Interviewer: The target is the RNA-binding protein KhpA from Phoenicibacter congonensis.

Its sequence: MSSVCENVTGLVEYLVKSIVDDVDAVEVASSEKENGDITIEVKVDESDVGHIIGKEGHIIKSIRRLARACAIKSGAHVEVELID

The starting minibinder: SDDDDDDFFDLLTEEEIENVDVDDMSVEDFVLYVVAFLVRFMGDPEKIEKKAKKIASKLSKKSKKQKDLLEKLVNHVIEMWEAEAKKKEEEEES

Here is the predicted structure of the unmutated complex.
Amino acid sequence: MSSVCENVTGLVEYLVKSIVDDVDAVEVASSEKENGDITIEVKVDESDVGHIIGKEGHIIKSIRRLARACAIKSGAHVEVELID
Amino acid sequence: SDDDDDDFFDLLTEEEIENVDVDDMSVEDFVLYVVAFLVRFMGDPEKIEKKAKKIASKLSKKSKKQKDLLEKLVNHVIEMWEAEAKKKEEEEES
């Protein structure tokens, strides 16, 4: 797993844990494809899904934007998915 | 729906960032603000650190969660940037 993948995953995990009510239910998993693409899967308690999405999706969009900005120098494509 | 209107945080100037009243923001709005700030200045850790200190000075005791969020996110981004730069520098010299 690349340092970029590890760093972006940790940043997403920290941000998600800062938003939710049930920190202990937060699960963040990442995978990196051979072409460098990174997928970060976020799972939270059902009651926190709305907090991660935010009004009109603004929070999840912000998480995605930050993750992509962090990886732009490496050229990695990053996806962040909220898993129910 | 109207998601494009909220992307205006990406258009913040340095002056607008310094003039925004962060202490009255909700936690949700503050998250949006901090992310927009970090994305805008991603390549300039010295500027991020300087402006983050100014933002933190505007947060009162009632905004402790917002202050903690700001400091931790900024530190994480700066550390990541510095580690990447140091790693690339060592690879080129070896």

Designer: All structures and binding effects here are computed predictions, not experimental measurements.

Interviewer: What does D10T/V31I do?

Designer: Binder D10 forms a salt bridge with target R65, and V31, in helix 2, rests against target I59. The mutant is predicted to bind more tightly and becomes the current lead. T10 still touches that arginine, binder D6 now pairs with it, and I31 also reaches target I19. The extra methyl may fill hydrophobic space, though neither replacement is tested alone.

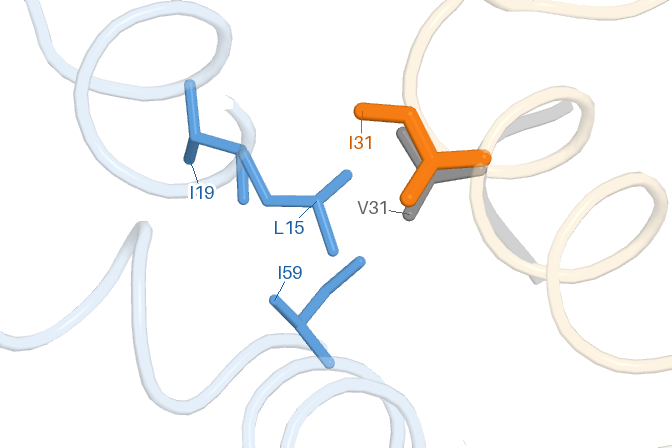
V31I, with the old side chain gray, the new one orange, and target L15, I19 and I59 blue. These views use one predicted model apiece and draw its polar contacts as dashes; a bond that most other predictions lack is treated as absent in the text.

Interviewer: And E28Q/L32T/V35F/L73S?

Designer: Binder E28 hydrogen-bonds to the target's K55 backbone. L32 covers target H58 and I59, V35 meets target S62 and L66, and L73, in helix 4, meets target Y14 and L15. The result is a large predicted loss. F35 reaches further, but Q28 and S73 hardly engage and T32 loses target I59. Lost hydrophobic cover and crowding may both contribute.

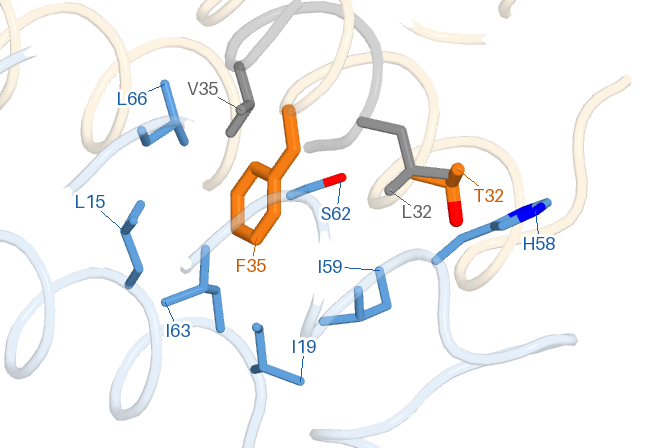
V35F and L32T among target L15, I19, H58, I59, S62 and L66.

Interviewer: What about V35Y/V39W?

Designer: Both valines touch target L66, and V39 also meets target R65 and A69. The calculation strongly disfavors the pair. No reliable binding arrangement emerges, so I can only suspect that the rings are too bulky to fit between the helices.

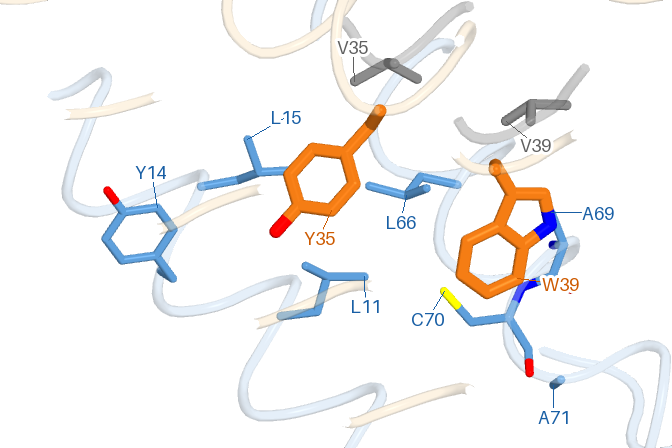
V35Y/V39W laid onto the earlier design's pose, near target L11, Y14, L15, L66 and A69.

Interviewer: How does D6E/M42K fare?

Designer: Both sit in loops, D6 pairing with target R65 and M42 covering target A69 and C70. This is predicted to impair binding. The salt bridge disappears, and K42 shifts to target I72. A charged tip probably suits methionine's nonpolar patch poorly.

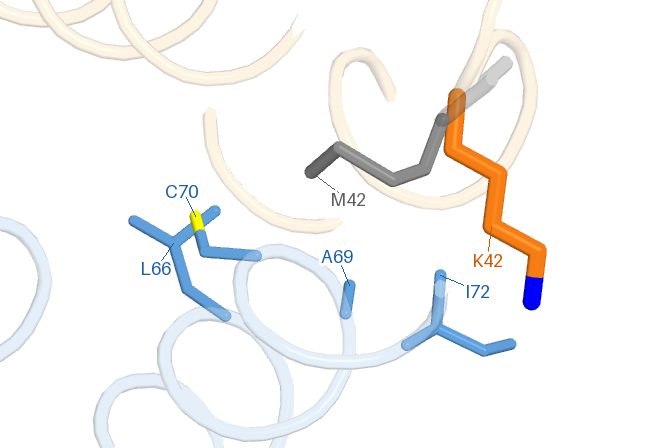
M42K beside target L66, A69, C70 and I72.

Interviewer: What happens with D6E/E28Y/M80I/E84A?

Designer: D6 pairs with target R65, and E28 meets target K55 and I59. In helix 4, M80 touches target N7 and C70, while E84 grazes target K73. It is a predicted gain, and all four carry forward. Y28 keeps the backbone hydrogen bond and adds target G54, I80 adds target V8 and L11, and A84 settles against target K73. Broader packing plausibly outweighs the salt bridge that E6 gives up.

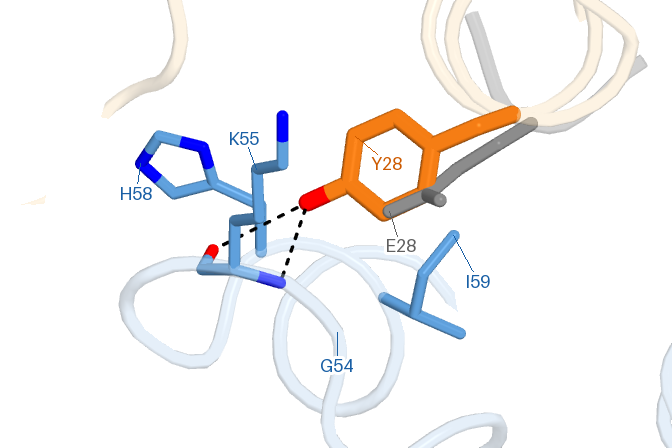
E28Y beside target G54, K55, H58 and I59.

Interviewer: And L32M/L69Q?

Designer: L32 lies on target H58 and I59, while L69 only brushes target Y14 and S18. The mutant is much less likely to bind, by the model. Both new residues keep the same neighbors, and binder D7 loses its salt bridge to target R65. These contacts don't readily explain so large a drop.

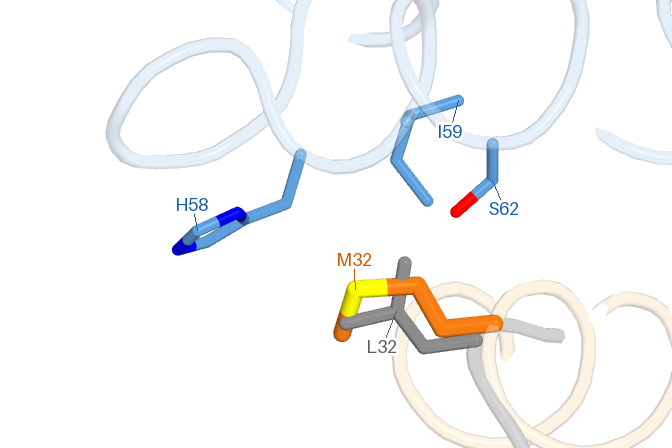
L32M beside target H58, I59 and S62.

Interviewer: What does L38I/V39E do?

Designer: Both residues touch target L66, with V39 also against target R65 and A69. Predicted binding is about unchanged, so the current lead stays. I38 keeps its contact, while E39 trades nonpolar packing for a salt bridge to the arginine, perhaps an even exchange.

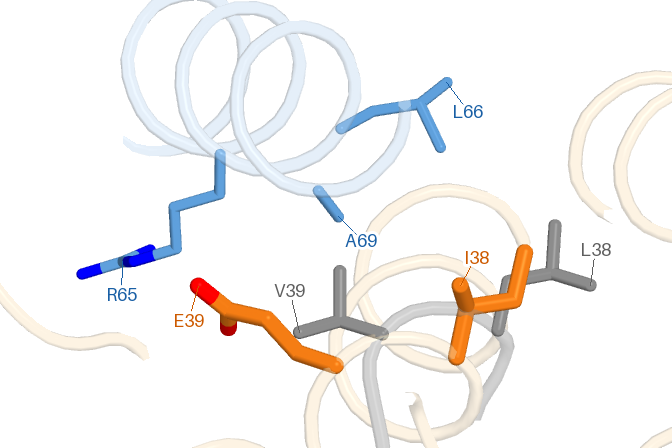
V39E and L38I beside target R65, L66 and A69.

Interviewer: How about D5A/Y28K/L69I/L73N?

Designer: D5 and L69 make only glancing contact, but Y28 lies on the target's G54–K55 loop and L73 on target Y14 and L15. Binding is predicted to be far weaker, with no dependable pose. Making those two packing residues polar is a plausible cause.

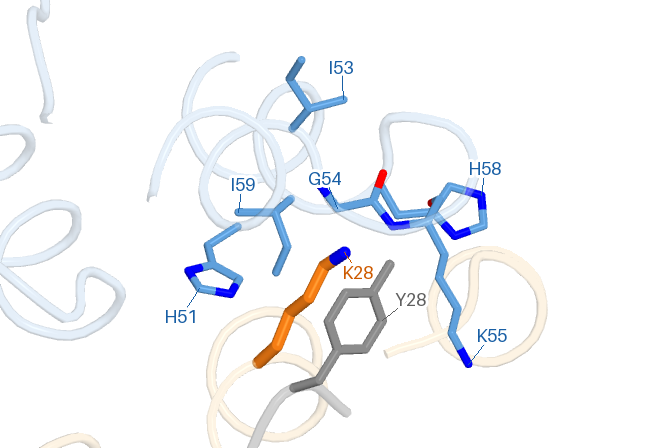
Y28K laid onto the earlier design's pose, near target H51, G54, K55 and I59.

Interviewer: And D5K/V35L?

Designer: D5 skims target K61 and R65, and V35 sits against target S62 and L66. This brings a large predicted loss. K5 finds no stable partner, and L35 gains target L15 but loses L66. Leucine may be too long here, or the lysine may be repelled by the target's positive charges.

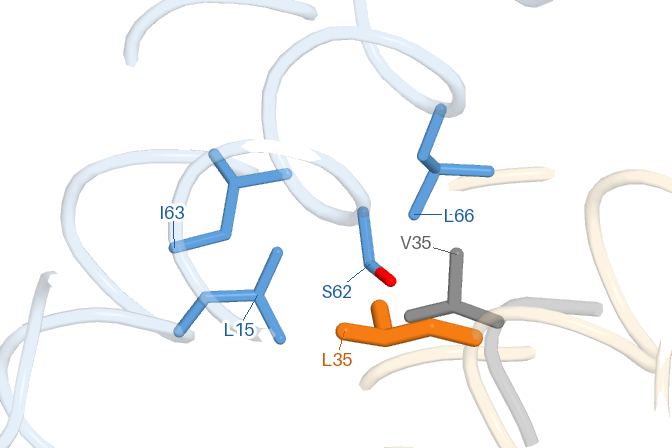
V35L among target L15, S62, I63 and L66.

Interviewer: What comes of E6A/Y28L/L32M/I80M?

Designer: E6 is marginal, Y28 holds the target's loop, L32 covers target H58 and I59, and I80 nestles among target N7, V8, L11 and C70. The mutant is predicted to bind far more weakly. L28 loses the loop, and M80 loses target V8 and L11. That undoes packing gained earlier, though M32, with unchanged partners, could also contribute.

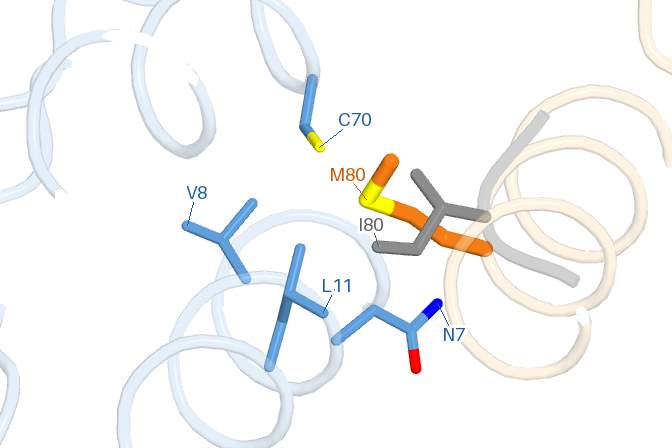
I80M among target N7, V8, L11 and C70.

Interviewer: What about D7N/E79K?

Designer: Binder D7 touches target H58 and pairs with target R65, while E79 has no lasting contact. This is predicted to improve binding and becomes the current lead. Binder N7 retains only the histidine contact, and K79 grazes the target's N7. Elsewhere, binder D5 gains hydrogen bonds to target H58 and S62, and A85 meets target K73. These may compensate for the lost salt bridge.

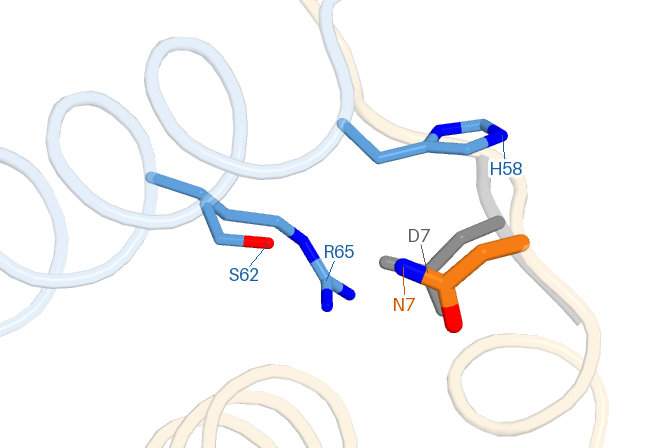
Binder D7N beside target H58, S62 and R65.

Interviewer: How does Y28E/V39K/D68K/H76L fare?

Designer: Y28 holds the target's loop, V39 lies on target R65, L66 and A69, D68 grazes target Y14, and H76 covers target L11 and Y14. The calculation heavily disfavors it. E28 keeps only target I59, L76 keeps only target L11, and K39 nearly disengages, possibly repelled by the arginine. The damage is probably shared.

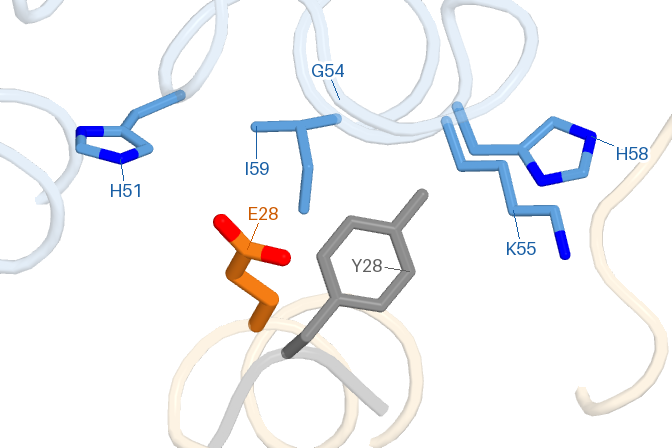
Y28E near target H51, G54, K55, H58 and I59.

Interviewer: And D5N/I31V/V35I/A84D?

Designer: D5 hydrogen-bonds to target H58 and S62. I31 touches target I19 and I59, V35 target S62 and L66, and A84 target K73. The mutant is less likely to bind, by the model. V31 and D84 keep their partners and I35 adds target L15 and I63, but N5 loses the serine and binder Y28 loses its hydrogen bond. Extra bulk at 35 may nudge the helix out of place.

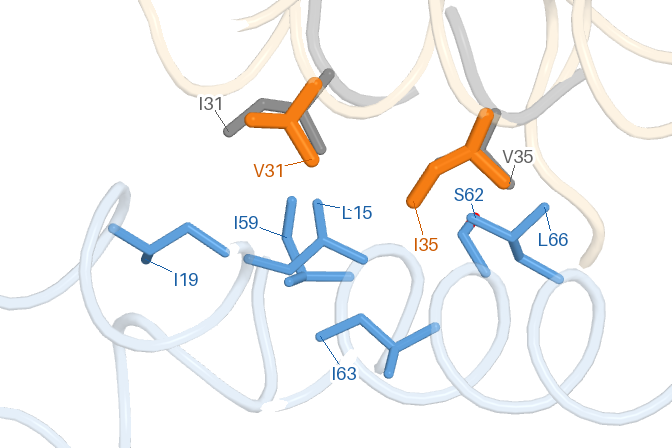
V35I and I31V among target L15, I19, I59, S62, I63 and L66.

Interviewer: What does Y28M/V35E do?

Designer: Y28 meets target G54, K55 and I59, and V35 meets target S62 and L66. The predicted loss is large. E35 gains a hydrogen bond to target S62 and a salt bridge to target R65, while M28 leaves the loop for target I19. Those bonds may not repay the lost loop contact and the cost of partly burying a charge.

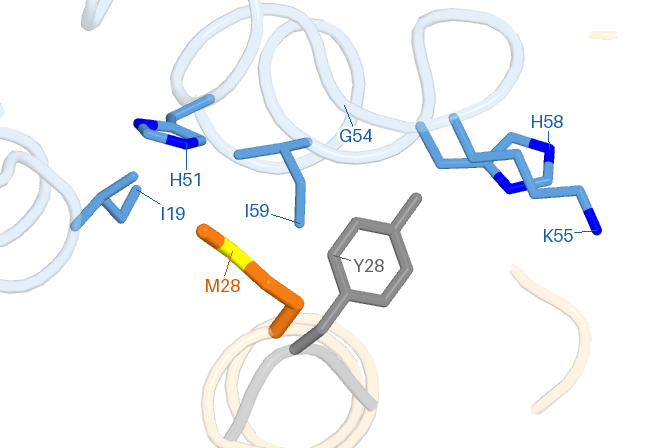
Y28M near target I19, G54, K55 and I59.

Interviewer: How about V35T/K65R/D68E/N75K?

Designer: V35 faces target S62 and L66. In helix 4, K65 hydrogen-bonds to the target's S18 backbone, D68 grazes target Y14, and N75 has no regular partner. The calculation favors this mutant, making it the current lead. T35 touches just the serine, and the other replacements keep their roles. Binder L69, V77 and A83 now rest on target Y14, C70 and S3, respectively. Threonine, valine-sized but polar, may suit a neighboring serine, but its effect isn't isolated.

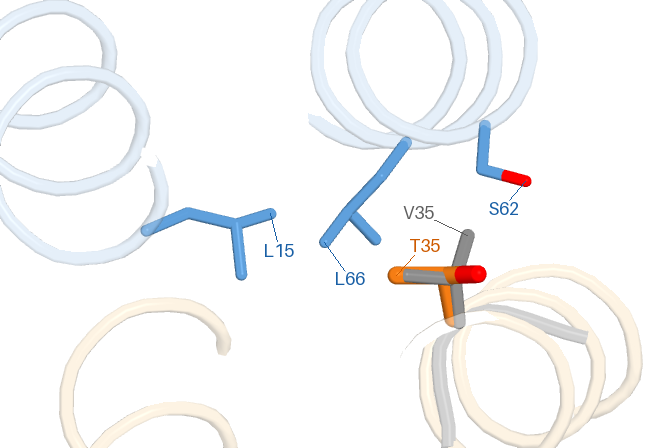
V35T beside target L15, S62 and L66.

Interviewer: And L38I/E68Q/A85K/K87Q?

Designer: L38 touches target L66 and A85 target K73, while E68 skims target Y14 and K87 target S2, V4 and E32. The model sees essentially no change in binding, and nothing carries forward. I38 and K85 keep the same partners and both glutamines stay peripheral, which suggests tolerant positions.

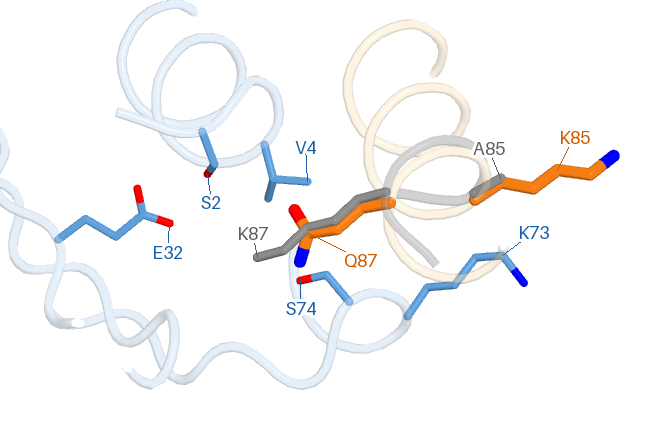
K87Q and A85K near target S2, V4, E32, K73 and S74.

Interviewer: What happens with V39E/A83D?

Designer: V39 lies on target R65, L66 and A69, and A83 on target S3 and V4. The mutant is predicted to bind more weakly. E39 again swaps packing for a salt bridge, and D83 swaps it for a hydrogen bond to target N7. V39E appeared earlier in a neutral mutant, so suspicion falls on D83, although the background differs.

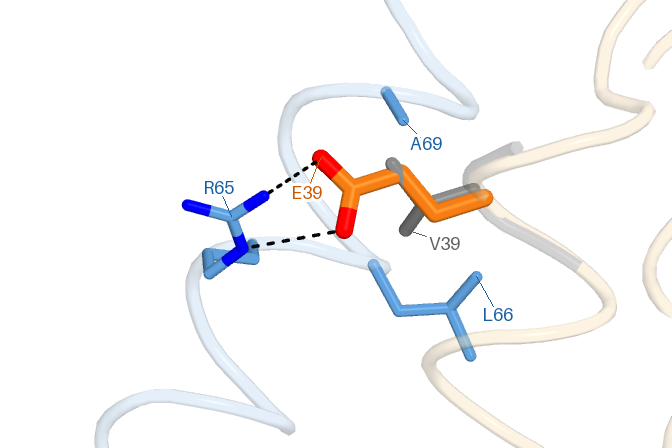
V39E beside target R65, L66 and A69.

Interviewer: Which design comes out best overall?

Designer: The lead that gained V35T/K65R/D68E/N75K, which also carries D10T/V31I, D6E/E28Y/M80I/E84A and D7N/E79K. It is predicted to bind far more tightly than the start.

Its sequence: SDDDDENFFTLLTEEEIENVDVDDMSVYDFILYVTAFLVRFMGDPEKIEKKAKKIASKLSKKSKRQKELLEKLVKHVIKIWEAAAKKKEEEEES

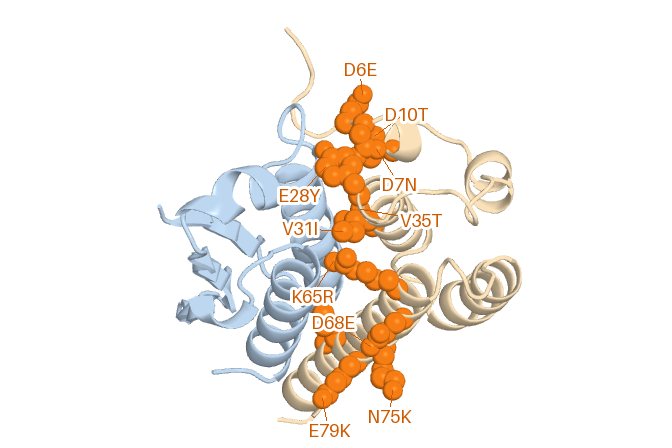
The final complex, with the target pale blue, the binder pale orange and side chains that differ from the start as orange spheres.

Interviewer: So what does this target want from a binder?

Designer: The predictions favor two closely fitted, largely hydrophobic helices, though replacements came in groups and each preference is an inference. On binder helix 2, they favor tyrosine at 28 against the target's G54–K55 loop, with isoleucine at 31 and leucine at 32 around target I59. Position 35 does best with compact threonine or valine facing target S62. Nonpolar residues at 38, 39 and loop position 42 cover target L66, A69 and C70.

On helix 4, they favor leucine at 73 and histidine at 76 over target L11, Y14 and L15, isoleucine at 80 reaching target V8 and L11, and alanines at 83 and 84. A long basic residue at binder 65 can hydrogen-bond to the target's S18 backbone.

They argue against enlarging 35, replacing Y28 or L32, and putting polar or charged residues at 42, 73 or 83. Salt bridges to target R65 appear optional, and gaining one does not reliably make up for lost packing.